The binder covers a surface of an Actinomycetes hydrogenase maturation protease formed by two helical stretches and their adjoining loops. Leucine, alanine and proline side chains make a nonpolar patch there, bordered by acidic residues.

Target sequence: MSRTVIIGIGNDYRGDDGAGLEAARALGGLENGGDPAELVEAWTGADLAVVIDCAHAHDPPGTIRCHAGLGLPPAGHTSTHGLSLADALDLGRALGRLPRRLVVVTVEGAGFELGAPLSPAVRQALPELISRCAEVARPPACPRSGGSRRGSA

The starting design is an 88-residue minibinder that meets this surface with its first and fourth helices and a loop: SRERLEKLDAVFRIHLREAARQANPENLGEYEEVRGFLLELRRQVADGEVTGEEALAQVDGFKPNKAFRKLFRHLRASLKAVYDRPEQ

Predicted complex (target, then binder):
């Protein structure tokens, strides 16, 4: 049985920095405020960890990107919690507690003022962010003995 | 071993950064005590002045207030995980 964990990272009190938390709530995932040890605990034993964060990558607000890999420069270097994610990867590596696969999904933020709601651009992108994360998190189709295939008729 | 010391250093570095992230005007005094404790223990470990058992005992003896209690729980677990791994 494949184990997938969805983890949103963010801060609800800083505008678009709440986007990852909102997406995680919609997906029934875990919420994280940036604590690296809690990230490691959340993904220990997982076959797939999907981490959702907001980005500062100078893309148009609402842009969604996916980044896969454990040893690559994580998309988190351009995300609001990139240092926390990098620290969690370093800690997980030191402890032998990395997920088998990691995918980071980001949405580009427009604004991060204290107390601000999600910007219109990010709010409009939320359904696609949620859908993209759900698609990434979906377990692969079970291989069938005998190779059943759609459209083979 | 050098590999173990590098892992222990990563643990201290990451927990020092997390302690700084949790710091605020209301807990600043305790933050300074926590930071001082982490820096000194990191030095003792790096210099070979303490065993793993002694390092864990120091962590158990610190007694942080509520603001840093979770950090110390994670610190202890991370140090123990490194020390429990075989050195080969």
């Amino acid at each position: 049985m494949s184990r997938t964990v969805i983890i949103g990272i963010g801060n609800d009190y800083r505008g678009d920095d709440g986007a990852g938390l909102e997406a995680a709530r919609a997906l029934g995932g875990l919420e994280n405020g940036g604590d690296p040890a809690e990230l490691v605990e959340a993904w220990t034993g997982a076959d797939l960890a999907v981490v959702i964060d907001c980005a500062h990558a100078h893309d148009p607000p609402g842009t969604i990107r996916c980044h896969a890999g454990l040893g690559l420069p994580p998309a988190g270097h351009t995300s609001t919690h990139g240092l926390s994610l990098a620290d969690a990867l370093d800690l997980g590596r030191a402890l032998g507690r990395l997920p088998r696969r990691l995918v980071v999904v980001t949405v580009e933020g427009a604004g991060f003022e204290l107390g601000a709601p999600l910007s219109p651009a990010v709010r409009q992108a939320l359904p696609e962010l949620i859908s993209r994360c759900a698609e990434v998190a979906r377990p692969p189709a079970c291989p069938r003995s005998g190779g059943s295939r759609r459209g083979s008729a | 071993s050098r590999e173990r010391l590098e892992k222990l250093d990563a643990v201290f570095r990451i927990h020092l950064r997390e302690a700084a992230r949790q710091a605020n005007p209301e807990n600043l005094g305790e933050y300074e005590e926590v930071r001082g404790f982490l820096l000194e223990l990191r030095r003792q470990v790096a210099d070979g002045e303490v065993t793993g058992e002694e390092a864990l005992a120091q962590v158990d003896g610190f007694k942080p207030n509520k603001a840093f209690r979770k950090l110390f729980r994670h610190l202890r677990a991370s140090l123990k995980a490194v020390y429990d791994r075989p050195e080969q």

Every structure and outcome here reflects a computed view of the interface, not a laboratory measurement. Each mutant is compared with the parent sequence, the best design so far. Substituted residues belong to the binder, and their contact partners to the target.

The first mutant combines Lys7Tyr and Arg85Lys. Lys7, in helix 1, rests against target Ala94, whose backbone accepts a hydrogen bond from loop residue Arg85. The complex is predicted to form far less readily. No reliable pose emerges, so contacts cannot show which substitution is responsible.

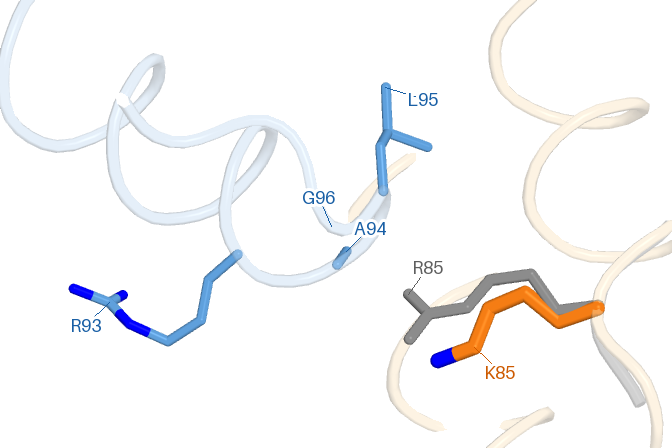
Arg85Lys is overlaid on the parent's pose, with the old side chain gray, the new one orange and target residues Arg93 to Gly96 blue. Here and below, any dashes link polar atoms that lie close in one sampled model; the discussion ignores those that don't recur across predictions.

Ile14Val is paired with His74Lys. Ile14, in helix 1, touches Pro36, Asp87, Asp90 and Leu91, while His74, in helix 4, touches Ala37 and hydrogen-bonds to Glu41. The computed change in binding is a large decrease. Valine loses Asp90, and lysine trades the Glu41 bond for salt bridges with Asp35 and Glu38. Either loss might matter, but the pair does not separate them.

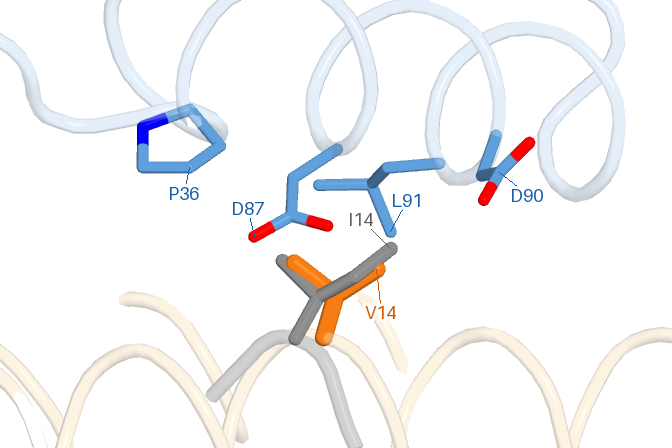
Ile14Val is shown with target Pro36, Asp87, Asp90 and Leu91.

Arg85Gln alone replaces the arginine bonded to the backbone of Ala94. Binding is expected to rise, and this becomes the parent sequence. Glutamine hydrogen-bonds to the backbones of both Ala94 and Leu95, suggesting that its shorter, neutral side chain fits the end of this target helix better.

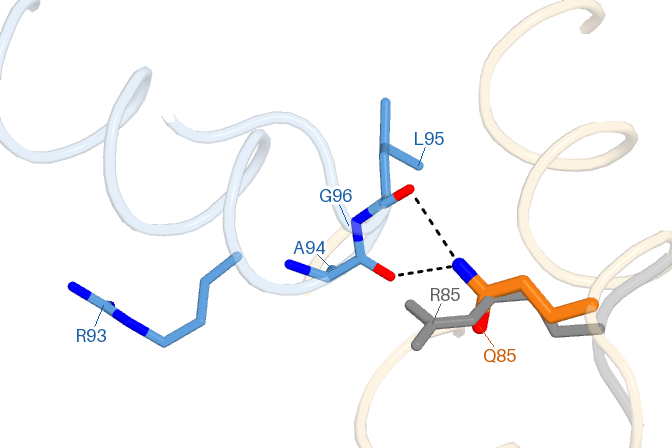
Arg85Gln is shown with target Ala94 and Leu95.

Ala10Thr and Glu18Phe both alter helix 1, where Ala10 only grazes Ala94 and Glu18 lies near the similarly charged Asp35. Predicted engagement improves, and both substitutions are carried forward. Thr10 settles against Asp90 and Ala94, and Phe18 against Asp35 and Pro36. Binder Arg21 gains a hydrogen bond to Ser84, while Arg13 loses its salt bridge to Asp90. Fuller packing and less repulsion may both contribute.

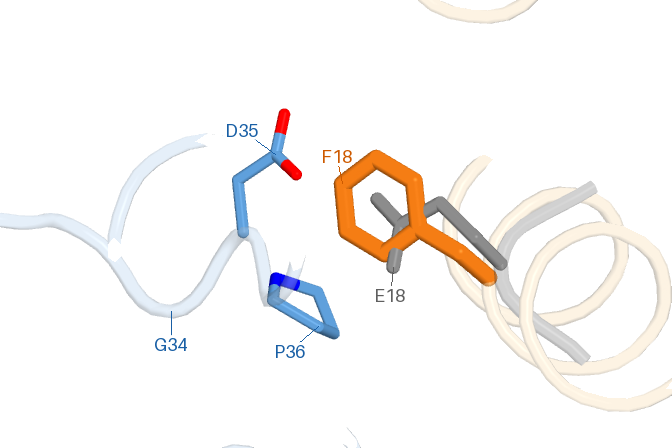
Glu18Phe is shown with target Gly34, Asp35 and Pro36.

Ala81Trp enlarges a helix 4 residue that just brushes Leu95 and Arg97. Modelled affinity is compromised, so alanine stays. Tryptophan lies against Leu95, but binder Gln85 loses both backbone bonds and Ile14 loses Asp90. The bulky ring probably displaces neighboring contacts.

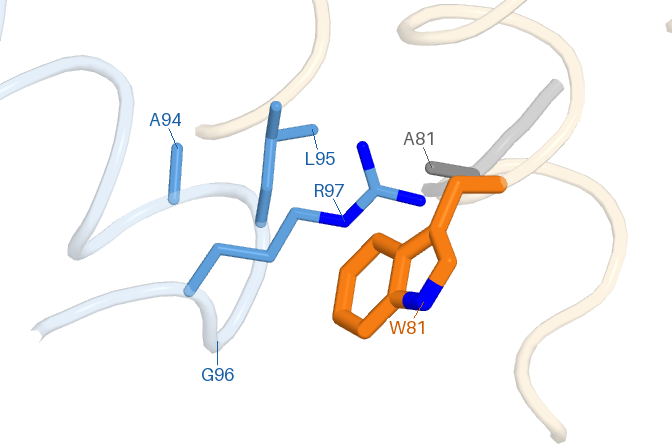
Ala81Trp is shown with target Leu95 and Arg97.

Phe18Glu replaces the ring lying on Asp35 and Pro36, and Leu38Ile changes a helix 2 residue without a lasting target contact. The mutant is predicted to bind on par with the parent sequence, which is kept. Glu18 again sits against Asp35, Ile38 stays out of contact, and binder Arg21 shifts from Ser84 to Gly34. This hints that the earlier gain does not depend on phenylalanine.

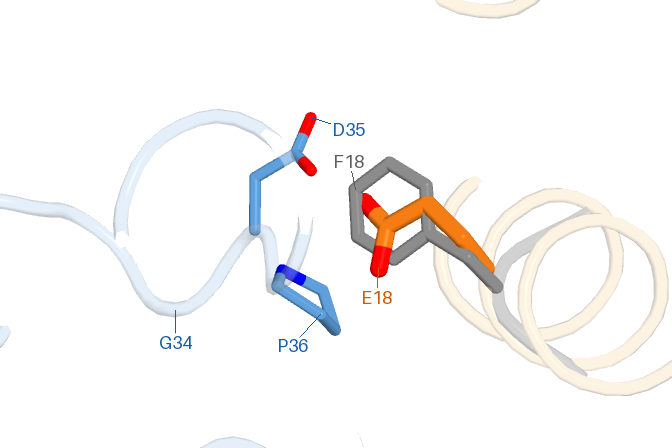
Phe18Glu is shown with target Asp35 and Pro36.

Phe18Met and Gln85Met replace that same ring and the amide bonded to Ala94 and Leu95. The modelled complex forms about as readily, and neither is adopted. Met18 touches Pro36, and Met85 touches Leu95. Binder Arg13 regains its Asp90 salt bridge, while Ile14 loses Asp90 and Arg21 loses Ser84. The gains and losses may roughly cancel.

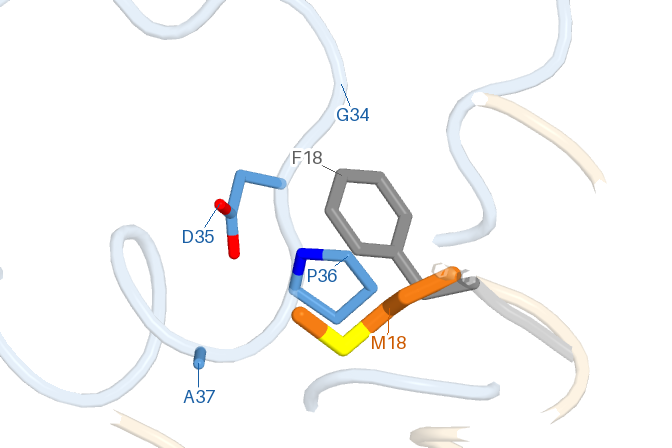
Phe18Met is shown with target residues Gly34 to Ala37.

Thr10Lys comes with Ile14Glu. Thr10 contacts Asp90 and Ala94, and Ile14 sits among Pro36, Asp87, Asp90 and Leu91. Predicted binding shows a large decrease, and the parent sequence stands. There is no dependable pose to inspect, but burying a carboxylate beside two aspartates is likely to be costly. The lysine may contribute too.

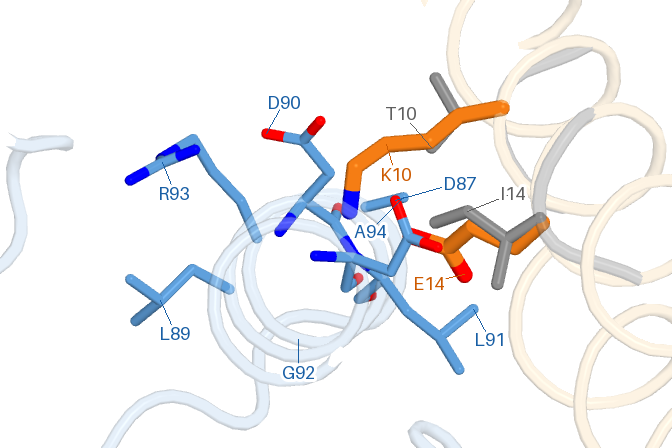
Ile14Glu and Thr10Lys are overlaid on the parent's pose beside target Asp87, Asp90, Leu91 and Ala94.

Arg21Tyr changes the helix 1 residue that hydrogen-bonds to Ser84. Binding is expected to hold, and arginine is retained. Tyrosine merely skims Gly33, so the Ser84 bond appears dispensable.

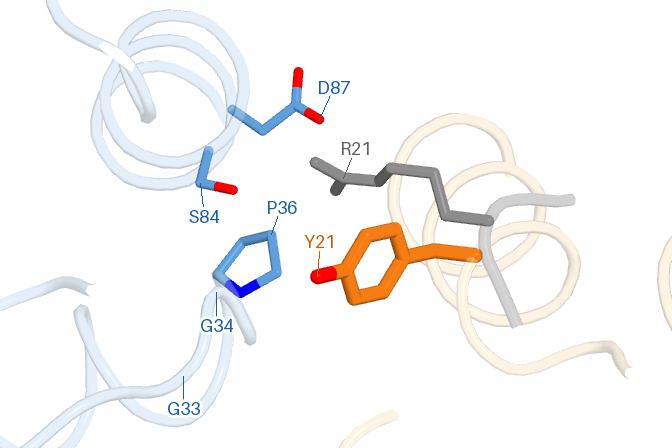
Arg21Tyr is shown with target Gly33, Ser84 and Asp87.

Ile14Val is next combined with Phe72Pro. Ile14 still touches Pro36, Asp87, Asp90 and Leu91, whereas Phe72, in helix 4, has no persistent partner. Computed engagement improves, and both enter the parent sequence. Val14 keeps all but Asp90, and Pro72 makes no stable contact. Binder His74 gains a hydrogen bond to Glu38 and Ala81 settles on Leu95, while Arg21 loses Ser84. Proline, which often bends helices, may reseat helix 4, although neither substitution can be credited alone.

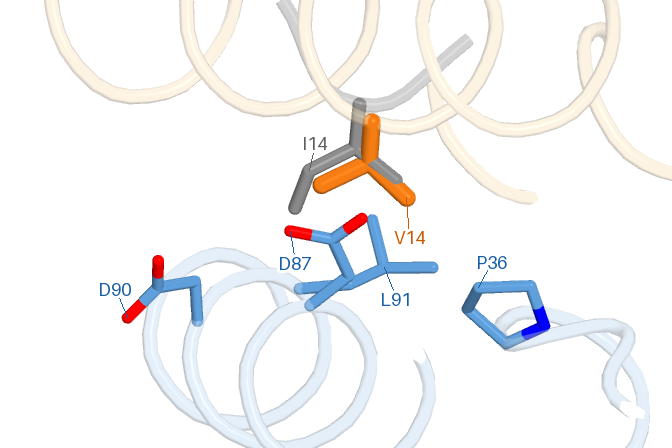
Ile14Val is shown among target Pro36, Asp87, Asp90 and Leu91.

Phe18Asn and Ala81Val alter the ring now covering Gly34, Asp35 and Pro36, and the alanine on Leu95. Predicted affinity is conserved, leaving the parent sequence unchanged. Asn18 hydrogen-bonds to Asp35 and touches Pro36, and Val81 keeps Leu95. Binder Arg21 recovers Ser84 as Gln85 loses its Leu95 bond, apparently an even exchange.

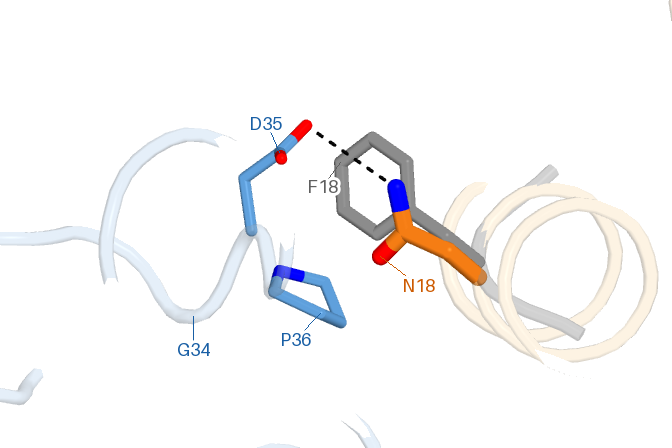
Phe18Asn is shown with target Gly34, Asp35 and Pro36.

Val14His accompanies Lys70Val. Val14 nestles against Pro36, Asp87 and Leu91, and Lys70, in helix 4, forms a salt bridge with Glu38. The mutant is predicted to bind far more weakly and is dropped. It has no trustworthy pose, but a polar ring on the nonpolar patch and the removal of a charge pair are both plausible causes.

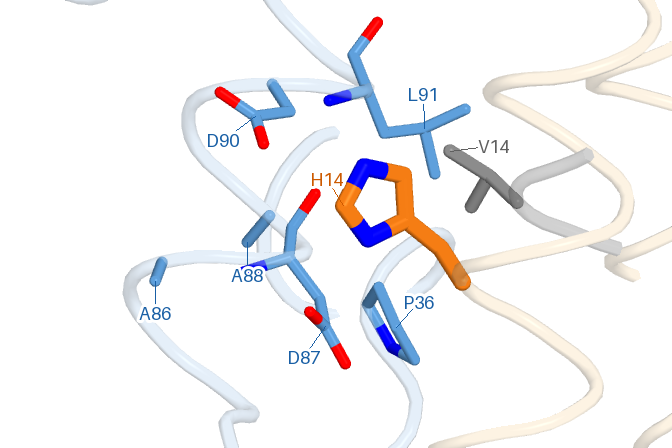
Val14His is shown with target Pro36, Asp87 and Leu91.

Gln85Met, now alone, replaces the amide bonded to the Ala94 and Leu95 backbone. The complex is computed to form about as readily, and glutamine stays. Methionine leans on Leu95, while binder Ser78 and Ala81 lose touch with it. Nonpolar contact seems able to stand in for the hydrogen bonds.

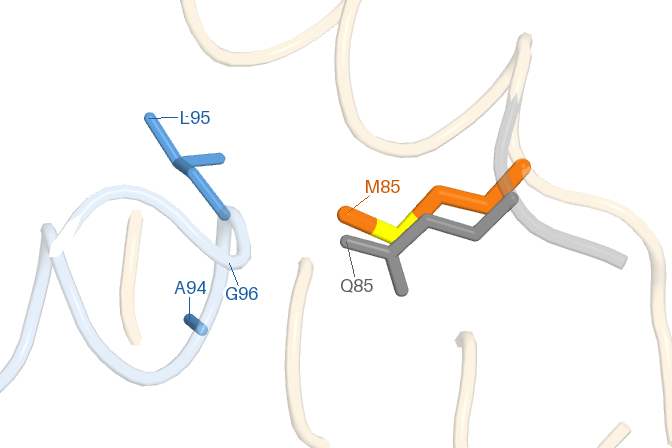
Gln85Met is shown with target Ala94, Leu95 and Gly96.

Arg17His and Phe18Glu change neighbors in helix 1: Arg17 forms a salt bridge with Asp87, and Phe18 covers Gly34 through Pro36. The predicted change in binding is negligible, and neither is kept. His17 hydrogen-bonds to Asp87, perhaps compensating for the bridge, and Glu18 touches Pro36 and the like-charged Asp35. Binder Arg21 regains Ser84, and His74 loses its Glu41 bond.

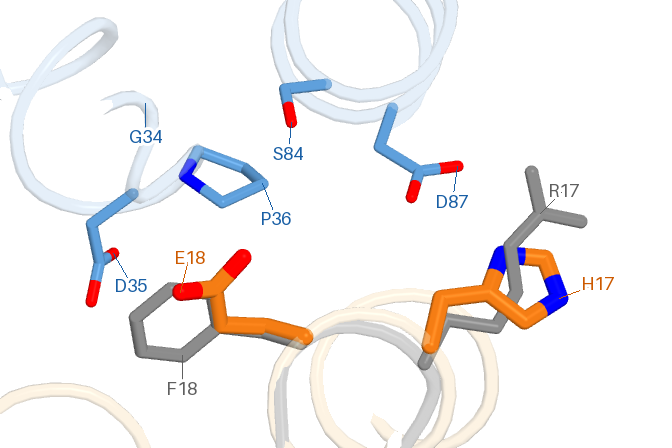
Arg17His and Phe18Glu are shown with target Asp35, Pro36 and Asp87.

His74Leu and Ala81Asp both fall in helix 4. His74 touches Ala37 and hydrogen-bonds to Glu38 and Glu41, and Ala81 meets Leu95. Binding is expected to hold, and the parent sequence remains. Leucine rests on Ala37 and Glu38, while aspartate keeps Leu95 and adds a salt bridge to Arg97, which may offset the lost hydrogen bonds.

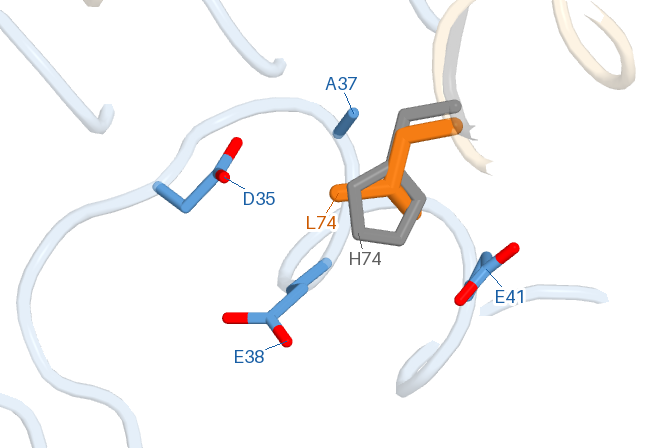
His74Leu is shown with target Ala37, Glu38 and Glu41.

His74Lys alone replaces the histidine bonded to Glu38 and Glu41. Modelled engagement is comparable, so histidine stays. Lysine forms salt bridges with Asp35 and Glu38, but binder Lys70 loses its own bridge to Glu38, suggesting that the lysines compete. Val14 and Lys74 coexist here, so their earlier penalty appears to depend on the surrounding sequence.

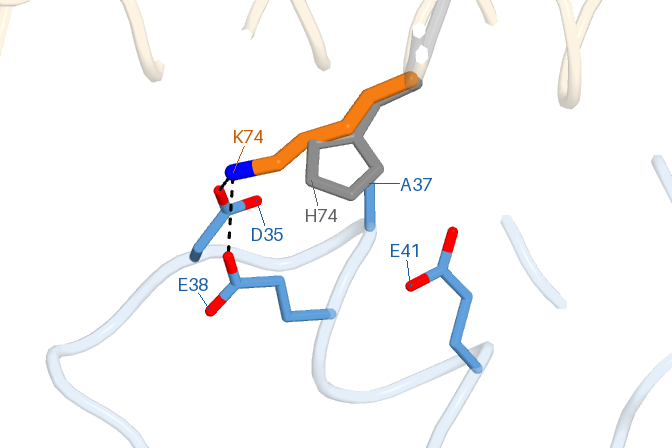
His74Lys is shown with target Asp35, Glu38 and Glu41.

Lys7Tyr alone changes the residue resting on Ala94. Predicted affinity is conserved, and lysine is retained. Tyrosine makes the same contact. This points toward Arg85Lys, or the combination, as the first mutant's problem, though the parent sequence has since changed.

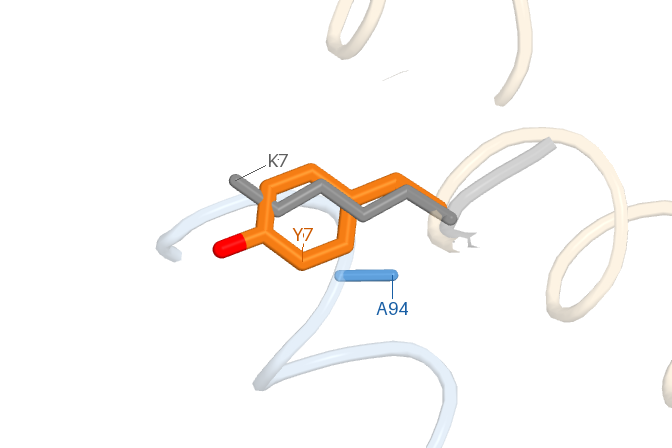
Lys7Tyr is shown with target Ala94.

The best design overall carries Ala10Thr, Ile14Val, Glu18Phe, Phe72Pro and Arg85Gln. It has a confidently modelled interface and is predicted to bind far better than the start.

Final sequence: SRERLEKLDTVFRVHLRFAARQANPENLGEYEEVRGFLLELRRQVADGEVTGEEALAQVDGFKPNKAFRKLPRHLRASLKAVYDQPEQ

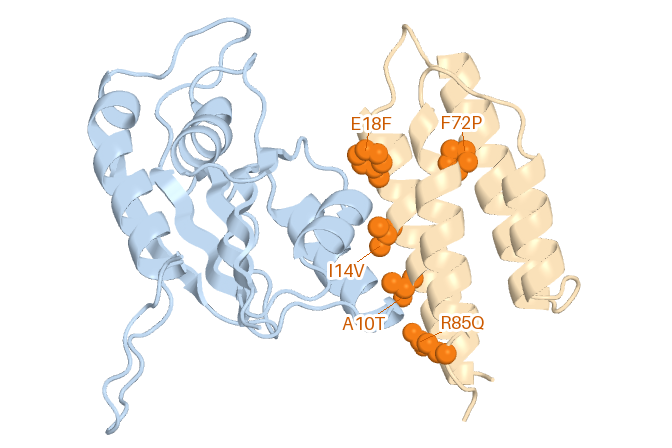
The final complex shows the target in pale blue and the binder in pale orange, with side chains that differ from the start as orange spheres.

For this target, the predictions favor compact side chains over the nonpolar patch. Binder Val14 covers Pro36 and Leu91, supported by Val11 on Leu91 and Thr10 on Asp90 and Ala94, while Ser78 and Ala81 meet Leu95. At binder position 85, they favor a neutral residue, either glutamine bonding to the target backbone or methionine lying on Leu95. Binder Pro72 may help indirectly, but is never tested alone.

Around the patch, the favored design answers target acids with basic or hydrogen-bonding side chains: Arg17 and Arg21 at Asp87, Lys70 at Glu38, and His74 at Glu38 and Glu41. Binder positions 7, 17, 18, 21 and 74 accept alternatives in the later parent sequences. The predictions argue against tryptophan at position 81 and, less certainly because the evidence comes from paired substitutions, against glutamate or histidine at 14, lysine at 10 or 85, and valine at 70.